The target was a DNA-binding Lrp family transcriptional regulator from Actinomycetes: MDELDSAIVRALQEDGRQTNRDLAERLGIAPSTCLERVRALRDRGVITGFHAEVDLAALGRPVQALINVRLHPKTREAVNAFRDHVTALPETIAVFVVSGGDDFIVQVAVRDPGDLRDFVLDHVARHRHIADVRTSLVYDHIRKTAVEVPPDRAGGGRVTPRPARRGRAAGT

The starting design was a 65-residue minibinder: SGHFDWDYLADNHELRIRPVPAGFLLLRARHLKTGKVVYYIIDEDGDSVGFKTLDAAMAFLRERE

Structure prediction before any mutation:
Amino acid sequence: MDELDSAIVRALQEDGRQTNRDLAERLGIAPSTCLERVRALRDRGVITGFHAEVDLAALGRPVQALINVRLHPKTREAVNAFRDHVTALPETIAVFVVSGGDDFIVQVAVRDPGDLRDFVLDHVARHRHIADVRTSLVYDHIRKTAVEVPPDRAGGGRVTPRPARRGRAAGT
Amino acid sequence: SGHFDWDYLADNHELRIRPVPAGFLLLRARHLKTGKVVYYIIDEDGDSVGFKTLDAAMAFLRERE
Repeated sequence: MDELDSAIVRALQEDGRQTNRDLAERLGIAPSTCLERVRALRDRGVITGFHAEVDLAALGRPVQALINVRLHPKTREAVNAFRDHVTALPETIAVFVVSGGDDFIVQVAVRDPGDLRDFVLDHVARHRHIADVRTSLVYDHIRKTAVEVPPDRAGGGRVTPRPARRGRAAGT
Repeated sequence: SGHFDWDYLADNHELRIRPVPAGFLLLRARHLKTGKVVYYIIDEDGDSVGFKTLDAAMAFLRERE
């Protein structure tokens, strides 16, 4: 990803509602160039979507929790069934499929502690193939709005031969 | 013991829940500051009975199997 693409991604993370014309003007490029680059970033899956950020408490869901889940037996069918089940629940904010001693971390948001209890007991702990469930209340969640592209490594042995390019796409 | 205050438990304890025989759930609550552990057996209706030890909770289950 070149410097122009990185600048576009940064600007759109800061304000996803700006017009293509405004973005192009900010970056000092032609609107047609900006449109093509943004389209390419979306087609490649670098930009995955545009969404509102919402305050869950303002939506009536002030109680958040992380629910760690371990399955037994851990089969493909059990993993797929549980993933599909929790993903379909309206309380679910995010589902993480993880390595280690647990298989999932499910982030949920609910109205009150009683709803959390009912969710955990009725929709998680009683699901098929559940071996263990741990809950943690979330007292604060800080998510940064803009994520920077990692810098290229200093020049001590990394040179990627590319047309008109100084950096490289080497993994970090 | 039959009182089960989820708000208090969730706020002050590490909670671990697993299914056990006959449709019950076993809840283990470990107090984050003192380390004191309590156990609850929870039926399908959500009613619970509390115990100070795992052995007592499991004995309760065996009587209901």

The site comprised a helical stretch of the target, from Pro113 to Arg126, and the adjoining strand and loop residues, from Ile130 to Tyr139. The binder's first strand paired with the target strand, its first helix lay against target Pro113 and Leu137, and its second and third strands reached target Leu121 and Arg126. Below, residues numbered up to 65 belong to the binder and higher ones to the target. All structures and outcomes were computed, and none was measured. Each candidate was compared with the template, the best design up to that point.

With arginine in place of Ile17, the binder was expected to bind far less tightly. Ile17, in the first strand, had rested on target Leu121 and formed a backbone hydrogen bond with Val133. The candidate could not be placed reliably on the target, probably because this nonpolar patch suited neither the length nor the charge of arginine.

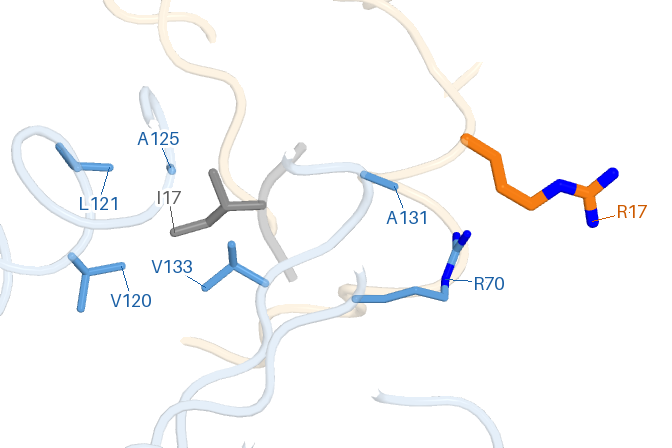
Arginine (orange) in place of Ile17 (gray), overlaid on the template's pose, with target residues including Val120, Leu121 and Val133 in blue. Dashes in these pictures mark polar contacts in a single prediction; the text follows the consensus of the predictions, so the two can differ.

Tyrosine in place of Asp43 was flagged as probably indistinguishable from the template in predicted binding, and was not retained. Both residues at this third-strand position hydrogen-bonded to target Arg126 through the backbone, an interaction that requires no particular side chain.

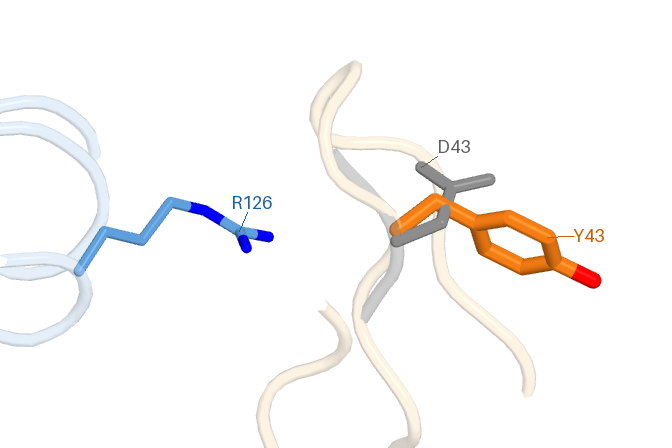
Tyrosine in place of Asp43, beside target Arg126.

Glutamate in place of Asp7, together with leucine in place of Ala10, made the modelled binding better. In the first helix, Glu7 touched target Pro113 as the aspartate had. Ala10 had reached only target Leu137, whereas Leu10 also met Leu116 and Thr135, although the backbone of binder Asp11 lost its hydrogen bond to Tyr139. Fuller nonpolar packing was a plausible cause, but neither mutation was tested alone. This candidate became the template.

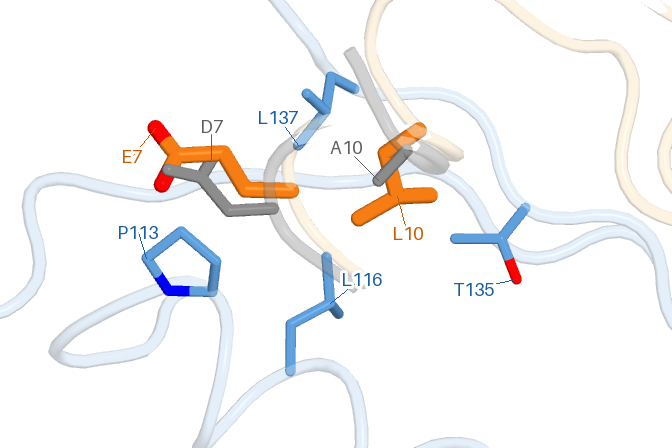
Glutamate in place of Asp7 and leucine in place of Ala10, with target Pro113, Leu116, Thr135 and Leu137.

With leucine in place of Glu14, binding was expected to be much weaker. The first-strand glutamate had only grazed target Arg134, and leucine made no persistent contact. A longer-range attraction to the arginine may have been lost, but the contacts did not explain so large an effect.

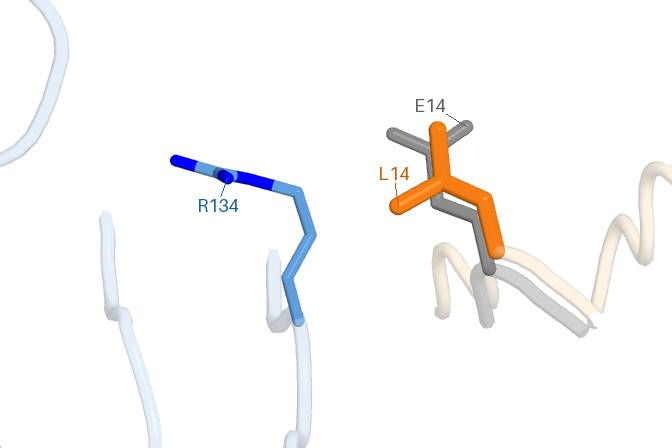
Leucine in place of Glu14, near target Arg134.

The candidate with phenylalanine in place of Leu15 and isoleucine in place of Glu44 was predicted to be looser than the template. Leu15 had brushed target Val133, Arg134 and Thr135. Phe15 settled against Thr135, while binder Leu10 lost its contact with that residue. In the loop, Ile44 remained as marginal to target Arg126 as the glutamate had been. The ring may have crowded Leu10, though the effects of the two mutations could not be separated.

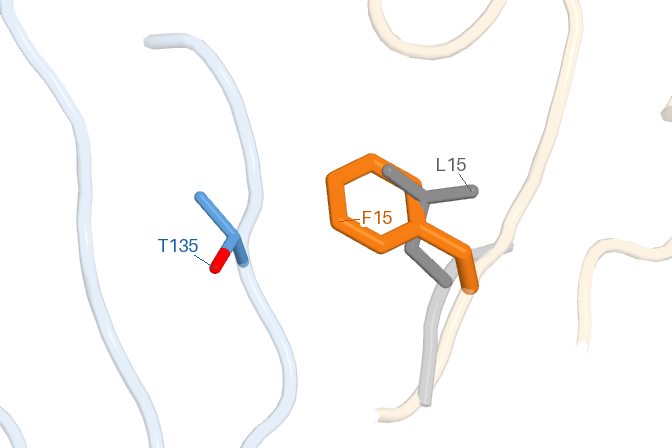
Phenylalanine in place of Leu15, beside target Thr135.

Isoleucine in place of Glu7 and valine in place of Leu25 made the computed binding far worse. Glu7 had contacted target Pro113, and Leu25, in the second strand, had spanned Leu121, Ala125 and Arg126. No dependable bound structure emerged. The shorter valine might have failed to cover that helical surface, but either mutation could have been responsible.

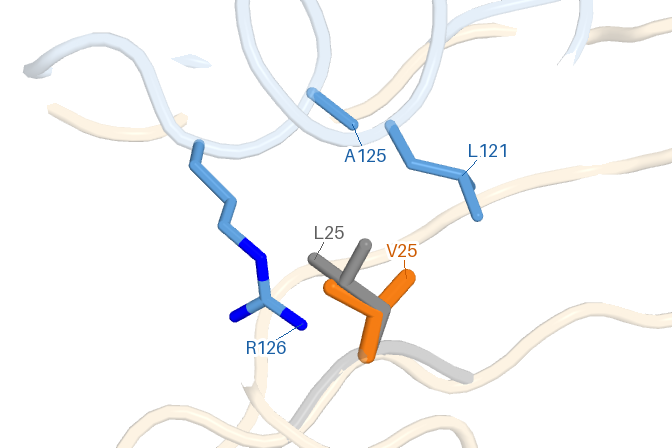
Valine in place of Leu25, overlaid on the template's pose, with target Leu121, Ala125 and Arg126.

With histidine in place of Gly46, the binder was expected to bind more tightly. The fourth-strand glycine had made no lasting contact. Histidine hydrogen-bonded to target Asp118 and Asp122 and lay against Asp118 and Leu121. Its ring, which combines polar nitrogens with a flat face, appeared well matched to a helix presenting acidic and nonpolar groups side by side. His46 was carried into the template.

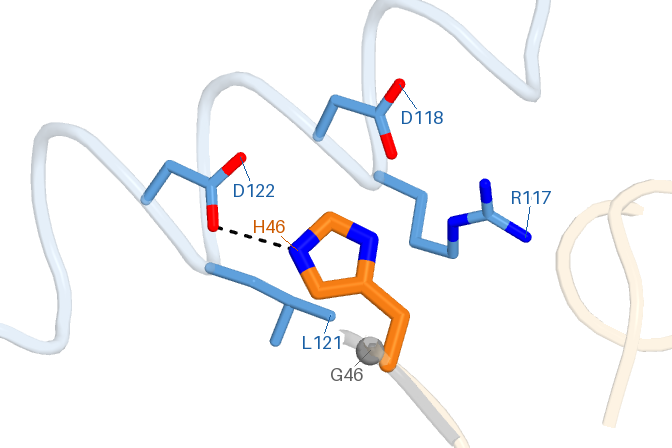
Histidine in place of Gly46, with target Arg117, Asp118, Leu121 and Asp122.

Tyrosine in place of Leu15 was flagged in the predictions as much looser than the template. Where leucine had only skimmed the target strand, tyrosine pressed against Thr135 and hydrogen-bonded to it, and binder Arg16 gained packing with target Asp132. These added contacts did not account for the result. Both candidates with an aromatic residue at position 15 fared poorly, which suggested limited room for a ring.

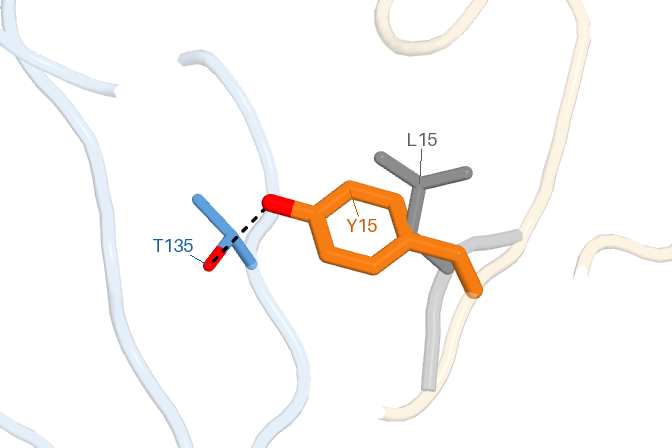
Tyrosine in place of Leu15, beside target Thr135.

Tyrosine in place of Asp11 improved the modelled binding. At this first-helix position, a hydrogen bond to target Tyr139 gave way to packing against Pro113 and Leu137, nonpolar residues that probably suited a ring better than a carboxylate. Elsewhere, binder Trp6 gained a hydrogen bond to the Pro113 backbone, Ile17 gained contact with Leu121, and Leu10 lost contact with Thr135. Binder Ile42 exchanged its Leu121 contact for a backbone hydrogen bond to Arg126. The candidate became the new template.

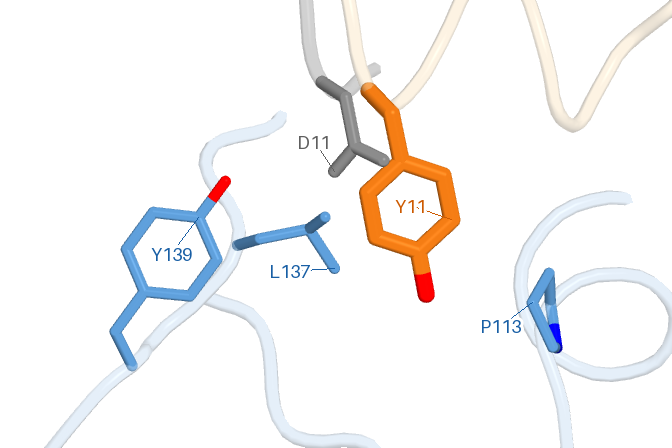
Tyrosine in place of Asp11, with target Pro113, Leu137 and Tyr139.

With phenylalanine in place of Ile17, far weaker binding was expected. The backbone bond to target Val133 persisted, and side-chain contact extended from Leu121 to Val120 and Val133. Binder Leu10, Leu15 and Ile42 also gained interactions, so the contacts offered no explanation. The smaller, β-branched isoleucine, which favors strand geometry, may have fitted with less strain.

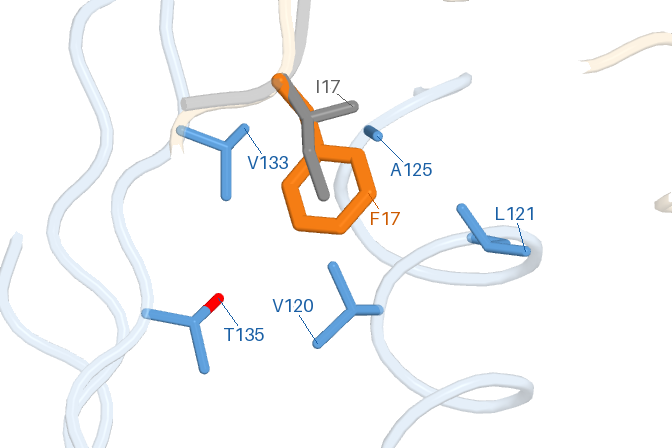
Phenylalanine in place of Ile17, with target Val120, Leu121, Ala125, Val133 and Thr135.

The candidate with tryptophan in place of Asp43 was predicted to be looser than the template. Its backbone hydrogen bond to target Arg126 was preserved, leaving the decline unexplained. Because tyrosine had been neutral here in an earlier template, a general intolerance of aromatic residues seemed unlikely.

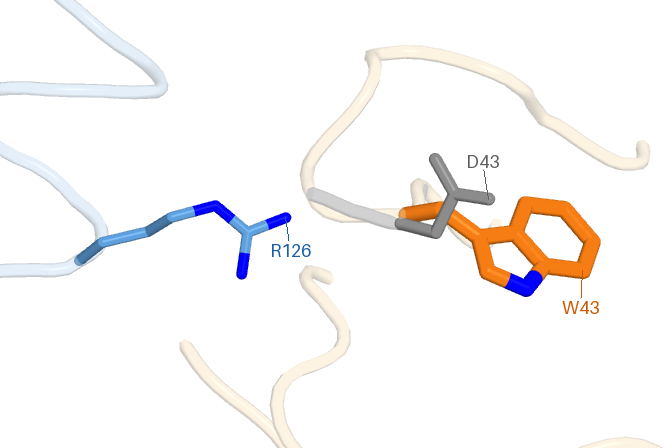
Tryptophan in place of Asp43, beside target Arg126.

Tryptophan in place of Glu7 made the computed binding much worse. It met target Pro113 as glutamate had, but binder Trp6 lost its packing with Leu116, Tyr11 with Pro113, and Ile17 with Leu121. The bulky indole probably disturbed the seating of the first helix.

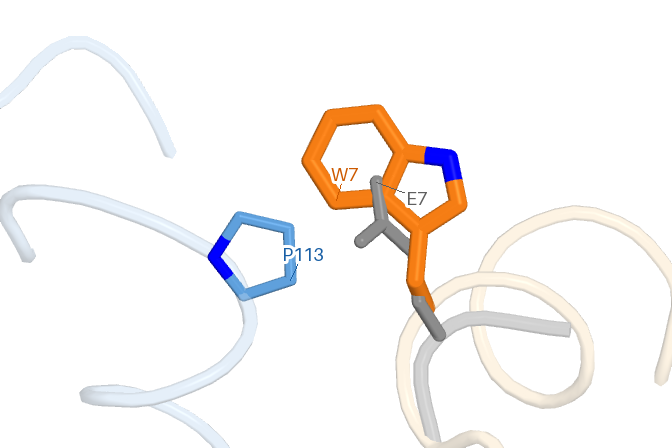
Tryptophan in place of Glu7, beside target Pro113.

With glutamine in place of Trp6 and glutamate in place of Pro19, the binder was expected to bind far less tightly. Trp6 had covered target Pro113, Leu116 and Arg117 and hydrogen-bonded to the Pro113 backbone, while Pro19, in the first strand, had rested on Ile130. The candidate's position on the target was uncertain. Both mutations put polar groups where rings had packed, and either could have caused the loss.

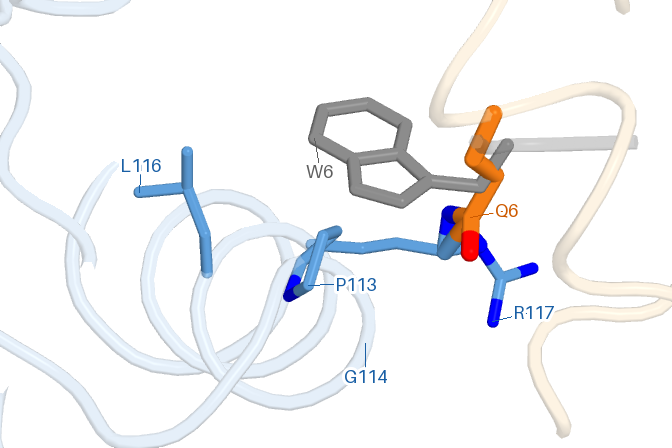
Glutamine in place of Trp6, with target Pro113, Gly114, Leu116 and Arg117.

Phenylalanine in place of Trp6 was flagged as probably looser than the template in predicted binding. The smaller ring still reached target Leu116 and Arg117 but neither touched Pro113 nor hydrogen-bonded to it, and binder Tyr11 also lost contact with that proline. Both the breadth of the indole and its NH donor therefore seemed useful.

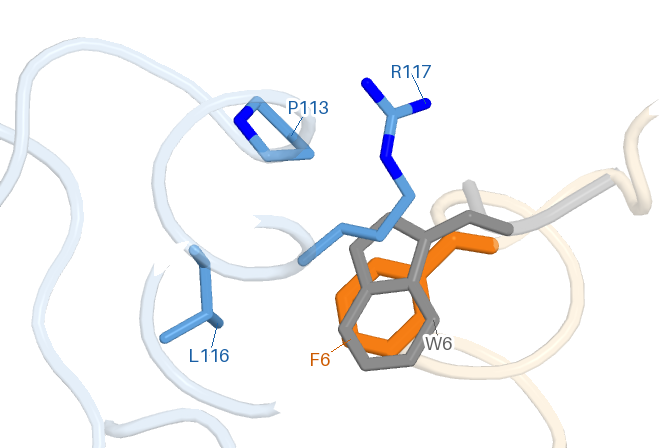
Phenylalanine in place of Trp6, with target Pro113, Leu116 and Arg117.

Aspartate in place of Trp6 made the modelled binding far worse, and no reliable complex was obtained. A short, charged side chain presumably could not reproduce the tryptophan's packing against target Pro113, Leu116 and Arg117, part of which phenylalanine had preserved.

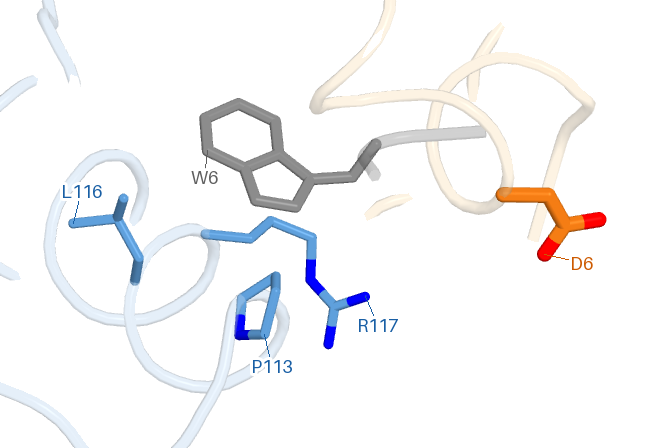
Aspartate in place of Trp6, overlaid on the template's pose, with target Pro113, Leu116 and Arg117.

With arginine in place of Glu44, the binder was expected to bind about as tightly, and the template was left unchanged. Glutamate had lain against target Arg126, whereas arginine brought a like charge close to it. Solvent exposure or flexibility in this loop may have softened the repulsion.

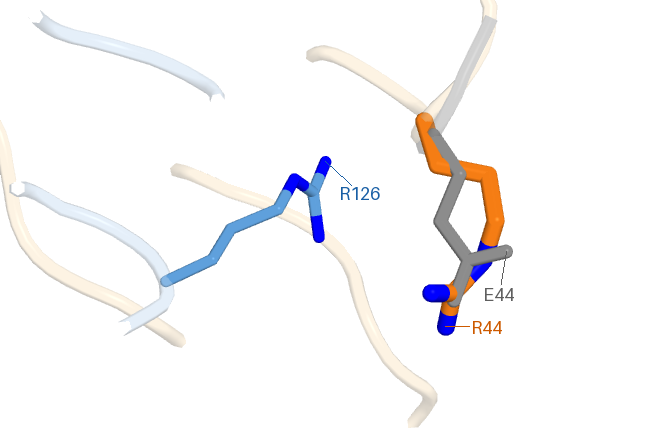
Arginine in place of Glu44, near target Arg126.

The best design carried Glu7, Leu10, Tyr11 and His46, had a confidently modelled interface, and was predicted to bind far better than the start: SGHFDWEYLLYNHELRIRPVPAGFLLLRARHLKTGKVVYYIIDEDHDSVGFKTLDAAMAFLRERE

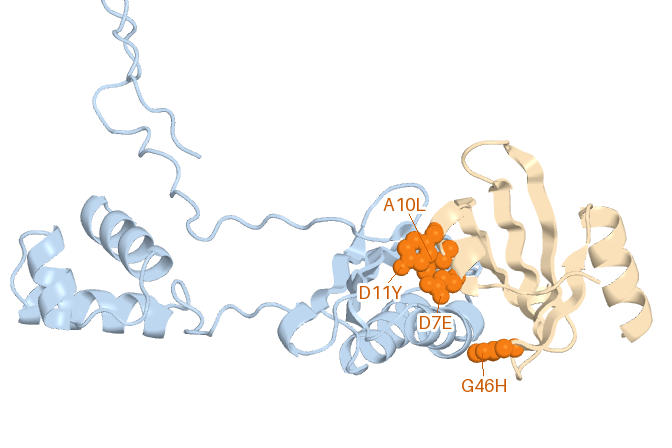
The final complex, with the target in pale blue, the binder in pale orange and the side chains that differ from the start as orange spheres.

Overall, the predictions favored a binder whose first helix covered target Pro113, Leu116 and Leu137 with large hydrophobic side chains: tryptophan at position 6, tyrosine at 11, and leucine at 10, the last assessed only alongside Glu7. In the sheet, they favored isoleucine at 17, set against target Leu121 and paired by its backbone with Val133, and histidine at 46 to engage target Asp118 and Asp122. The preferred interface also retained binder Pro19 and Leu25 as nonpolar contacts, a salt bridge from Arg16 to target Asp132, and backbone hydrogen bonds from Gly23, Ile42 and Asp43 to target Arg126.

Binder positions 43 and 44 tolerated some variation. The predictions disfavored smaller residues at 6, arginine or phenylalanine at 17, aromatic rings at 15, tryptophan at 7 or 43, and leucine in place of Glu14. Larger side chains tended to help where a small residue had left target surface uncovered, but added contacts alone did not ensure tighter predicted binding.